# Building a Better Binder for a DUF669 Domain, One Design at a Time

The target is a DUF669 domain-containing protein.

Target sequence: MSFFGNIDTQESSFEMTGGDLAPIPKDTRVLAICEEAKNSEYNGDRYINLKWRVSQPAEFANRVLFQKLRVYSLDKAEAHKRMLAAIATNAGGKLFAAMQKAGEQEPSDMSLSTITNSPMVLLLDVWELDDKSKSGNWVKSVSARKAGSAQAQQAVKPAQAPAPTPPPSDVFEDDIPF

Starting binder: SEEEIKEELKKRIISLTDKLVEVYRKIGKNDEATFVMDIYYRHLAENKNDLTIKELENTIKDLEKELEKAEKELAEQ

Computed backbone of the complex, before any changes:
């Protein structure tokens, strides 16, 4: 590889310092793996927090995204439970089996860990501050990895996303962290 | 005016978040820096007109505490 000259091709990590942080464009599909799924709480508001790492396309590889699922919210749980269910289905359905085997009424961290390490497709959107000085991504929807998925019906094109998650049209007062 | 006060508080939140992100990156905690950006910048983006002065002040207090902790961690490296 003459372009790379003497660059060590065994080095698998590199990080640009500073603001290389343009968001992944709106409506981009990425292949990502959930690295962590855990129950969290802030000010008595419980939620599930997912950490995603992008694997493809290569230009976005190693991007980290967080997703907050308000599955315990009095008024938002239905949509967020549908999103969690779609994620779990795309991860092979192990969450459902683990919860059933353990008799769980709510997912434990142990059961949530079954979501990890299963690639799936995220459709991303962008949030921006009013003056556009800061921006980032949020997960708009999830779908199975291509037709090679064990759950995919063959010969069906990607005409159906997992159960749609309503776009966040409401301002979340309890989005304040941790 | 109340609107001017809110805008000043939002600018303070952005400034503190900038500093916290920088400190986490210097420590090598890049995932935590990304999480902080999602929590604080995104929260402002999604709650443009609905945050009260008290909520903004509480966010500043939380950021100041987290920044102090992170700066102490950096200094101990």
């Amino acid at each position: 590889m003459s372009f790379f000259g003497n660059i060590d091709t065994q080095e698998s990590s590199f990080e640009m310092t500073g603001g290389d942080l343009a968001p992944i464009p709106k409506d981009t599909r990425v292949l990502a793996i959930c690295e962590e799924a855990k129950n969290s709480e802030y000010n008595g508001d419980r939620y599930i927090n997912l950490k995603w790492r992008v694997s493809q396309p290569a230009e976005f590889a190693n991007r980290v995204l967080f997703q907050k699922l308000r599955v315990y919210s009095l008024d938002k749980a239905e949509a967020h439970k549908r999103m969690l269910a779609a994620i779990a289905t795309n991860a092979g359905g192990k969450l459902f089996a683990a919860m059933q085997k353990a008799g769980e009424q709510e997912p434990s961290d142990m059961s949530l860990s079954t979501i990890t390490n299963s690639p799936m497709v995220l459709l991303l959107d962008v949030w921006e501050l009013d003056d556009k000085s800061k921006s980032g991504n949020w997960v708009k929807s999830v779908s199975a990895r291509k037709a090679g998925s064990a759950q995919a019906q063959q010969a069906v094109k990607p005409a159906q996303a997992p159960a749609p998650t309503p776009p966040p049209s409401d301002v979340f007062e309890d989005d304040i962290p941790f | 005016s109340e609107e001017e006060i809110k805008e000043e508080l939002k600018k303070r939140i952005i400034s503190l978040t900038d500093k916290l992100v920088e400190v986490y990156r210097k420590i090598g905690k890049n995932d935590e820096a990304t999480f902080v950006m999602d929590i604080y910048y995104r929260h402002l983006a999604e709650n443009k007109n609905d945050l009260t002065i008290k909520e903004l002040e509480n966010t500043i207090k939380d950021l100041e505490k987290e920044l102090e902790k992170a700066e102490k961690e950096l200094a101990e490296q």

Every structure and every outcome described here was computed, not measured, so all statements about binding are predictions.

## 1. Aspartate 62 to histidine

This single substitution, on the binder's helix 3, was predicted to yield a binder that gripped the target more firmly than the starting design. It became the working design. Asp62 had hydrogen-bonded to the target's Tyr42. His62 instead hydrogen-bonded to the backbone of the target's Asp175 and lay against Asp175 and Pro177. A likely reason is charge: histidine suits the neighborhood of an acidic residue better than another acid does. The whole pose also shifted, however, bringing binder residues Glu32 and Phe35 onto the target's Val171, so the histidine may not account for everything.

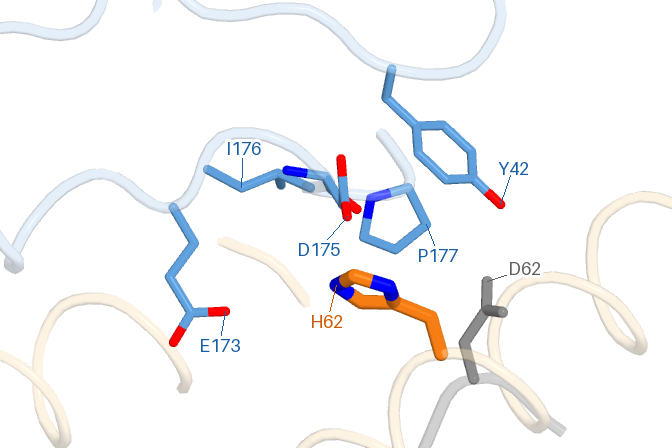
Aspartate 62 to histidine, with the old side chain in gray, the new one in orange and target residues including Tyr42, Asp175 and Pro177 in blue. Dashes in these pictures mark polar contacts in a single prediction; the text follows the consensus of the predictions, so the two can differ.

## 2. Aspartate 38 to asparagine

The model said this helix 2 substitution weakened the interface with the target, so the working design stayed as it was. Asp38 had rested against the target's Phe66, and Asn38 did the same. Elsewhere, the binder's Phe35 lost its contact with Val171, while Ala45 gained one with Glu128. These small changes don't clearly explain the result.

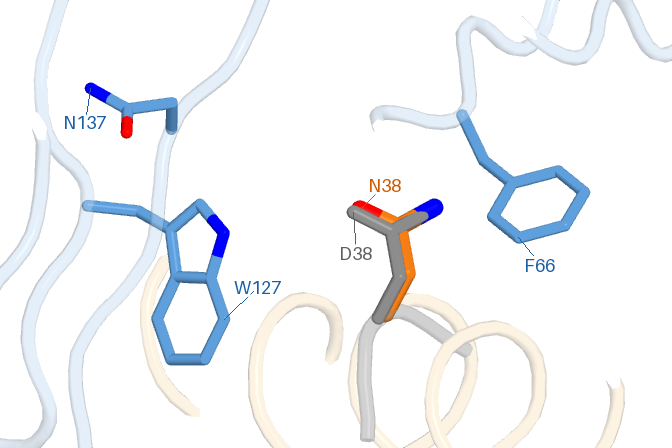
Aspartate 38 to asparagine, near the target's Phe66, Trp127 and Asn137.

## 3. Asparagine at 38 again, with three companions

This design combined aspartate 38 to asparagine, isoleucine 39 to glutamine, arginine 42 to histidine and lysine 54 to glutamate. The computed verdict on the set was improved binding, and all four were carried forward. Asn38 kept its contact with Phe66. Ile39 had packed against the target's Ile176 and Phe178, whereas Gln39 made only light contact with Tyr47 and Lys68. His42 kept Arg42's place against Trp127 and Trp138, and residue 54 had no lasting contact either way. Binder Glu46 also gained a salt bridge with the target's Arg70. One plausible contributor is the histidine ring, which can lie against tryptophan, but the four changes were not separated. Asparagine 38 had lost ground alone, so the gain probably depended on its companions.

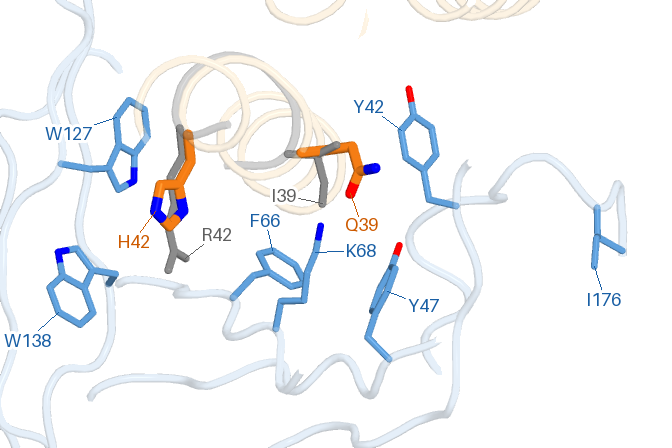
Arginine 42 to histidine and isoleucine 39 to glutamine, near the target's Tyr47, Lys68, Trp127 and Trp138.

## 4. Changes at 3, 22, 35 and 48

Here glutamate 3 became lysine, glutamate 22 alanine, phenylalanine 35 histidine and lysine 48 glycine. Together they were predicted to leave binding to the target unchanged, and the working design was kept. Residues 3 and 22, on helix 1, lacked lasting contacts before and after. Phe35 had packed on Phe66, Val171 and Phe172; His35 kept Phe66 and added a hydrogen bond to Asn49. Gly48 gave up Lys48's salt bridge with the target's Asp130. Perhaps the new hydrogen bond helped offset what was lost, since histidine is both aromatic and polar.

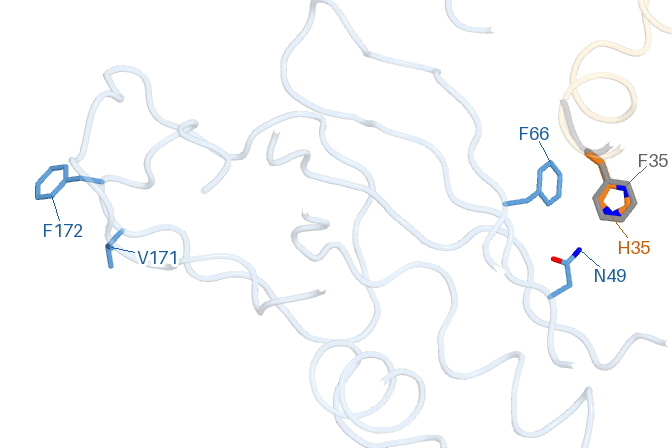
Phenylalanine 35 to histidine, near the target's Asn49, Phe66, Val171 and Phe172.

## 5. Changes at 25, 40 and 42

This design changed arginine 25 to leucine, tyrosine 40 to glycine and histidine 42 to asparagine. For this binder, the trio was predicted to hinder binding badly, and it was dropped. Arg25, on helix 1, had hydrogen-bonded to the backbone of the target's Gly19; Leu25 merely brushed Leu21. Tyr40 had no steady contact to lose. Asn42 stayed on Trp127 but lost Trp138, and the pose shifted. Leucine cannot replace arginine's hydrogen bond, and asparagine has no ring, so either change may have contributed.

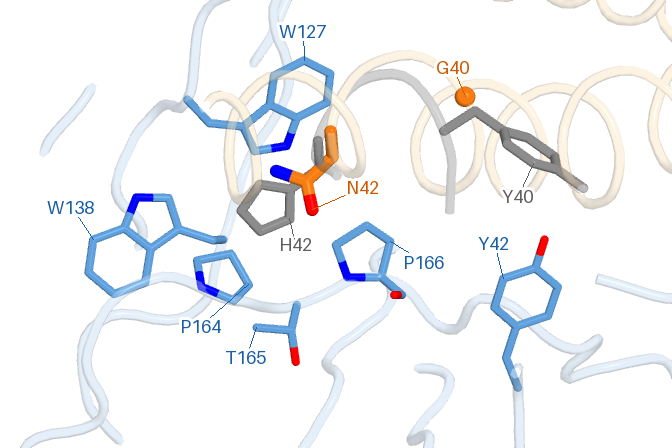
Histidine 42 to asparagine and tyrosine 40 to glycine, near the target's Tyr42, Trp127 and Trp138.

## 6. Four neighbors on helix 2

Threonine 34 became valine, phenylalanine 35 glutamine, valine 36 alanine and asparagine 38 phenylalanine. The set was predicted to yield a binder that gripped the target far less firmly than the working design, which therefore stood. Before the change, residues 34, 35 and 38 all touched Phe66, while Val36 packed on Phe172. Afterward the model could not settle on a binding arrangement, so no new contacts can be read. Replacing aromatic Phe35 with polar glutamine may have hurt, but the design doesn't isolate it.

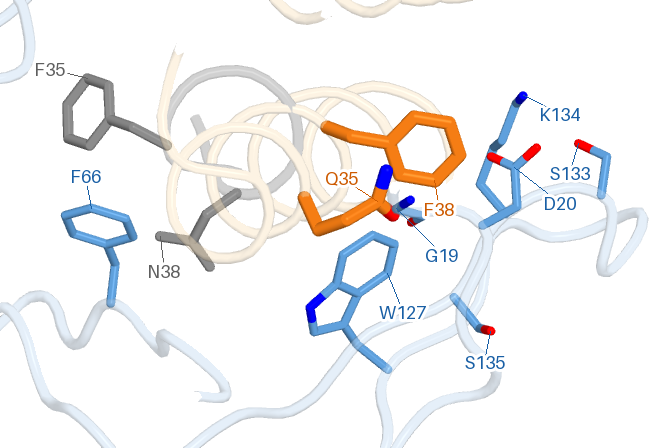
Phenylalanine 35 to glutamine and asparagine 38 to phenylalanine, with the variant laid onto the earlier design's pose, near the target's Phe66 and Trp127.

## 7. Glutamate 32 to asparagine

The model said this helix 2 substitution left the interface with the target about as strong as before, and it was not adopted. Glu32 had touched Val171 and Phe172; Asn32 kept only Val171. Binder Lys29 gained a salt bridge with Asp170, but Asp31 lost its bridge to Arg53 and Glu46 lost its own to Arg70. These gains and losses may roughly have canceled.

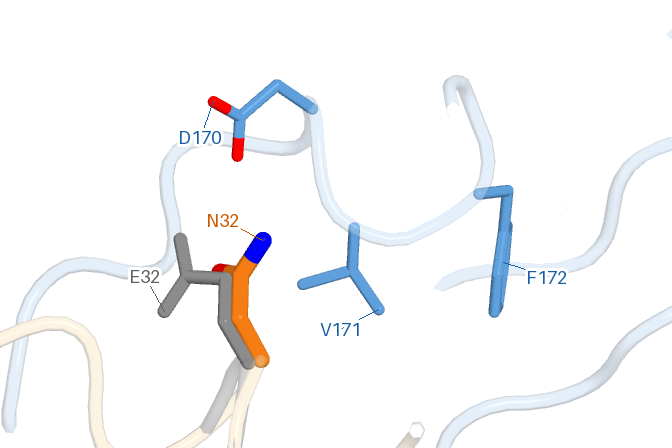
Glutamate 32 to asparagine, near the target's Asp170, Val171 and Phe172.

## 8. Changes at 34, 36 and 59

Threonine 34 became valine, valine 36 serine and threonine 59 aspartate. The computed verdict was improved binding, and all three joined the working design. Thr34 had packed on Phe66; Val34 packed on both Val64 and Phe66. Ser36 gave up Val36's contact with Phe172. On helix 3, Asp59 formed a hydrogen bond to Tyr42 where Thr59 had touched nothing steadily. The pose shifted too, and His62 now met Tyr42 and hydrogen-bonded to Asn43. Valine's greasy side chain plausibly suits the hydrophobic pair at 64 and 66, though credit can't be divided among the three.

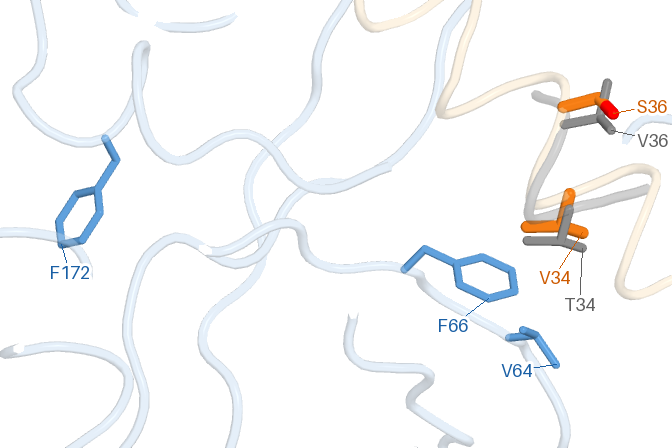
Threonine 34 to valine and valine 36 to serine, near the target's Val64, Phe66 and Phe172.

## 9. Tyrosine 40 to arginine

This substitution was predicted to weaken binding to the target, and the working design was unchanged. Tyr40, on helix 2, had only grazed the target's Tyr42, while Arg40 hydrogen-bonded to it. Yet binder Asp31 lost its salt bridge with Arg53. That lost charge pairing may have outweighed the new hydrogen bond.

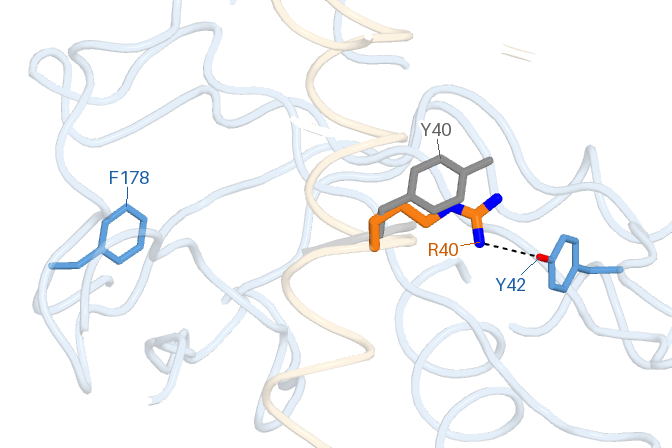
Tyrosine 40 to arginine, near the target's Tyr42 and Phe178.

## 10. Changes at 30, 39, 42 and 43

Asparagine 30 became aspartate, glutamine 39 isoleucine, histidine 42 glycine and histidine 43 arginine. For this binder, the combination was predicted to hinder binding, and it was set aside. His42 had packed on Trp127, Trp138, Pro177 and Phe178; Gly42 only skimmed the tryptophans. Ile39 lost Gln39's contact with Tyr42, while Arg43 gained one there. Residue 30 had no steady contact in either design. Glycine has no side chain to fill histidine's place, a likely part of the loss.

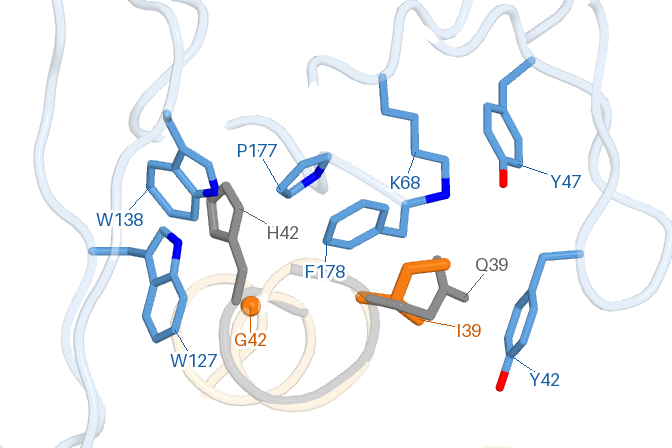
Histidine 42 to glycine and glutamine 39 to isoleucine, near the target's Tyr42, Trp127, Trp138 and Phe178.

## 11. Changes at 18, 35, 45 and 59

Aspartate 18 became histidine, phenylalanine 35 asparagine, alanine 45 arginine and aspartate 59 alanine. This design was predicted to grip the target far less firmly than the working design, which was retained. Asp18 had formed a salt bridge with the target's Lys134, Phe35 had packed on Phe66, Ala45 had sat against Trp127 and Leu129, and Asp59 had bonded to Tyr42. No dependable arrangement emerged for the variant. Losing the acid opposite Lys134 is one possible cause among several.

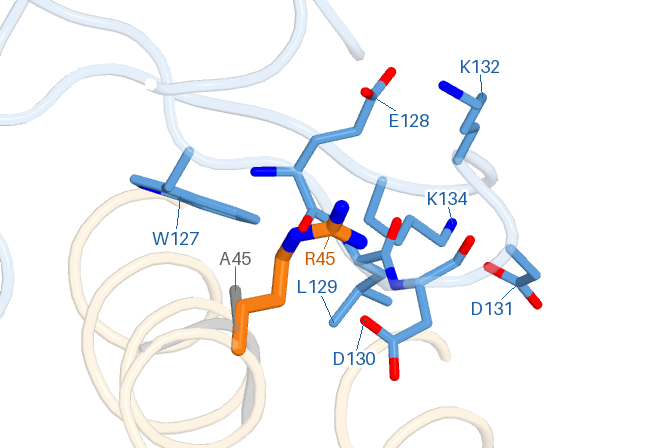
Alanine 45 to arginine, with the variant laid onto the earlier design's pose, near the target's Trp127, Leu129 and Lys134.

## 12. Changes at 39, 41 and 43

Glutamine 39 became tyrosine, tyrosine 41 isoleucine and histidine 43 glutamine. The model said this trio greatly weakened the interface with the target, so nothing was carried forward. Tyr39 actually touched more of the target, reaching Tyr42, Tyr47 and Lys68. Ile41 still met Trp127, Leu129 and Lys134, while Gln43 lost His43's faint contact with Phe178. Binder Glu46 lost its salt bridge with Arg70. The contacts don't account for so large a drop.

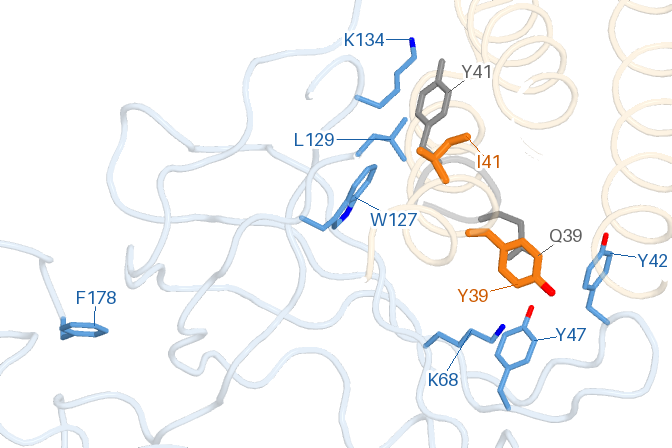
Glutamine 39 to tyrosine and tyrosine 41 to isoleucine, near the target's Tyr42, Tyr47, Trp127 and Leu129.

## 13. Alanine 45 to tyrosine

The computed verdict on this helix 2 substitution was reduced binding, and alanine stayed. Ala45 had packed on Trp127 and Leu129. Tyr45 kept Trp127 and met Glu128, but lost Leu129, as did its binder neighbor Tyr41. The larger side chain probably crowded a spot that suits a small one.

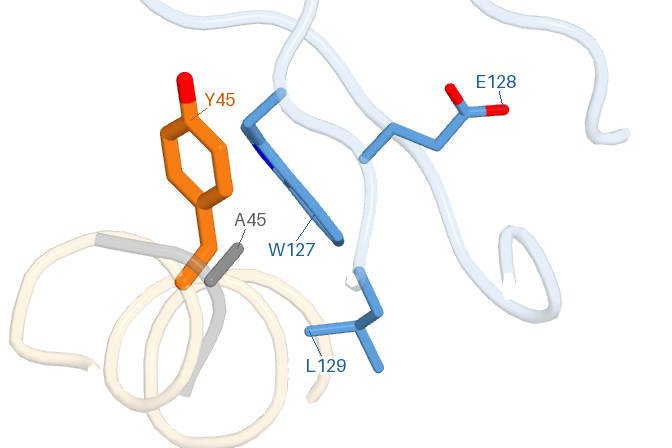
Alanine 45 to tyrosine, near the target's Trp127, Glu128 and Leu129.

## 14. Changes at 18, 37, 46 and 48

Aspartate 18 became tyrosine, methionine 37 leucine, glutamate 46 valine and lysine 48 glutamine. Together they were predicted to weaken binding to the target severely, and the working design held. Asp18 had paired with Lys134 and Glu46 with Arg70; Met37 and Lys48 had made only light contacts. The variant gave no reliable pose. Neither tyrosine nor valine can supply the lost negative charges, which may be part of the problem.

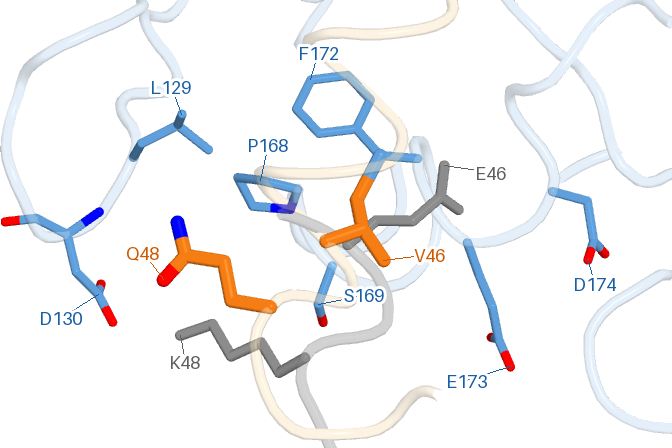
Glutamate 46 to valine and lysine 48 to glutamine, near the target's Leu129, Asp130, Phe172 and Asp174.

## 15. Changes at 35, 37, 40 and 43

Phenylalanine 35 became glutamate, methionine 37 phenylalanine, tyrosine 40 tryptophan and histidine 43 leucine. For this binder, the set was predicted to hinder binding, and it was not kept. Glu35 still touched Phe66 and hydrogen-bonded to Asn49. Phe37 and Trp40 packed more fully than their predecessors, on Trp127 and Tyr42 among others, while Leu43 only grazed Tyr42. But Glu35 also sat near the binder's own Asp31, and this like-charge pairing may have offset the gains.

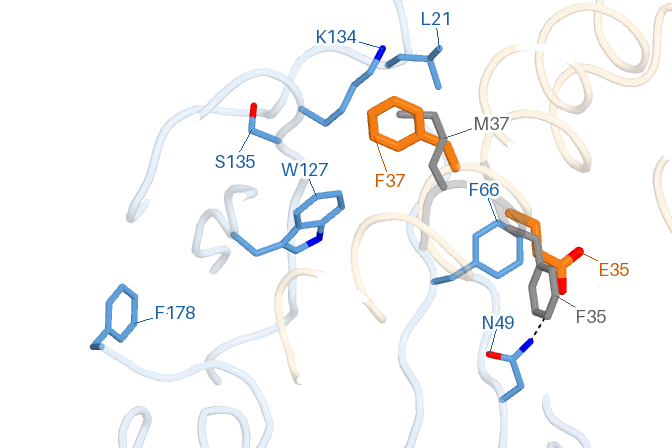
Methionine 37 to phenylalanine and phenylalanine 35 to glutamate, near the target's Asn49, Phe66, Trp127 and Lys134.

## 16. Changes at 14, 25 and 62

Isoleucine 14 became alanine, arginine 25 proline and histidine 62 leucine. The result was predicted to grip the target far less firmly than the working design, which remained in place. Ala14 lost Ile14's packing on Leu129. Pro25 lost Arg25's hydrogen bond to the backbone of Gly19 and its salt bridge with Asp20. Leu62 lost His62's hydrogen bond to Asn43. Proline carries no charge to pair with Asp20, a plausible but unisolated factor.

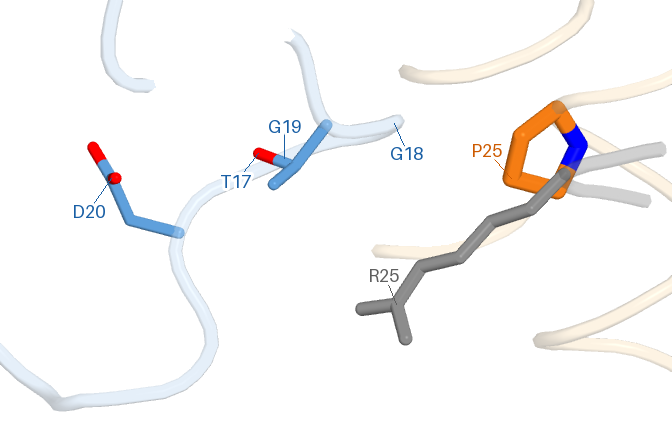
Arginine 25 to proline, near the target's Thr17, Gly18, Gly19 and Asp20.

## 17. Changes at 15, 43 and 71

Serine 15 became glutamate, histidine 43 arginine and glutamate 71 lysine. The model said these changes left the interface with the target about as strong as before, and they were not adopted. Residues 15 and 71 touched nothing steadily in either version. Arg43 replaced a faint contact with Phe178 by a salt bridge with Asp174. The opposite charges fit, but the pairing apparently added little overall.

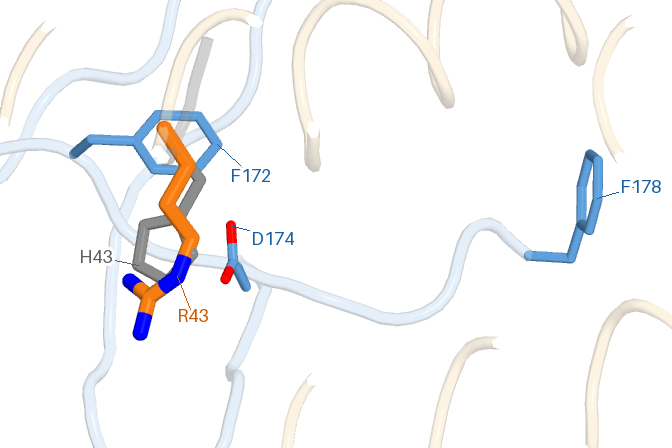
Histidine 43 to arginine, near the target's Phe172, Asp174 and Phe178.

## 18. Phenylalanine 35 to tyrosine

The computed verdict on this substitution was essentially unchanged binding, and phenylalanine was kept. Tyr35 packed on Phe66 just as Phe35 had, though binder Arg25 lost its packing on Gly19. The shared aromatic ring probably explains why the swap was tolerated.

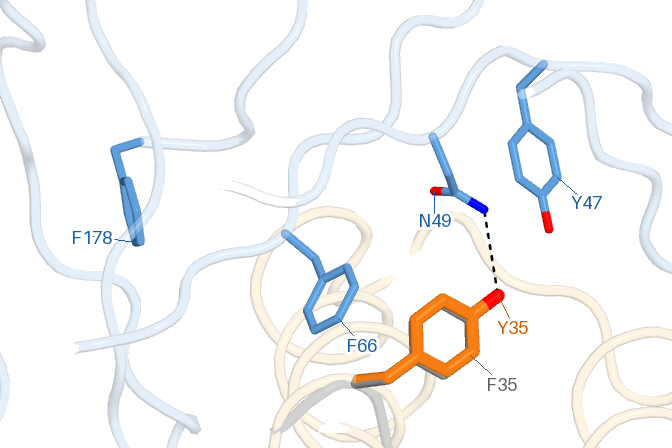
Phenylalanine 35 to tyrosine, near the target's Tyr47, Asn49, Phe66 and Phe178.

## The final design

The best design overall was the eighth, carrying His62, Asn38, Gln39, His42, Glu54, Val34, Ser36 and Asp59. It was predicted to bind far better than the starting design.

Final binder: SEEEIKEELKKRIISLTDKLVEVYRKIGKNDEAVFSMNQYYHHLAENKNDLTIEELENDIKHLEKELEKAEKELAEQ

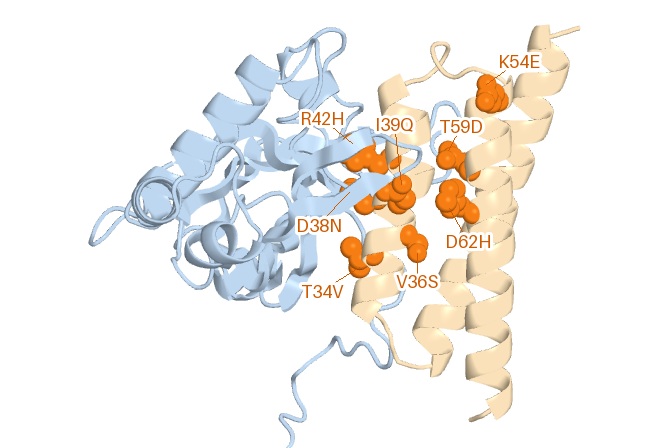
The whole final complex, with the target in pale blue, the binder in pale orange and the side chains that differ from the start as orange spheres.

## What this target wants from a binder

The predictions favor a helix 2 that carries most of the interface. Position 34 suits a small hydrophobic residue against Val64 and Phe66. Position 35 favors an aromatic ring on Phe66: tyrosine was tolerated alone and histidine within a set, while glutamine, asparagine and glutamate appeared only in losing sets. Position 42 seems to want histidine on Trp127 and Trp138, since asparagine and glycine came with losses. Position 45 should stay small; tyrosine lost on its own.

Charge matters around this core. The predictions favor keeping acids at 18, 31 and 46, facing Lys134, Lys51 with Arg53, and Arg70, and arginine at 25, near Gly19 and Asp20. The evidence is indirect, because substitutions at 18, 25 and 46 were tested only in groups, and one neutral design lost the bridge at 46. On helix 3, histidine 62 is the best-supported choice, with aspartate 59 a promising partner facing Tyr42.

Avoid arginine at 40, which lost alone despite a new hydrogen bond. Be wary, too, of judging a substitution by its contacts: some designs gained them and still fared worse. Asparagine 38 adds a further caution, having lost alone yet belonged to a winning set. Changes that arrive together are best retested separately before any one is trusted.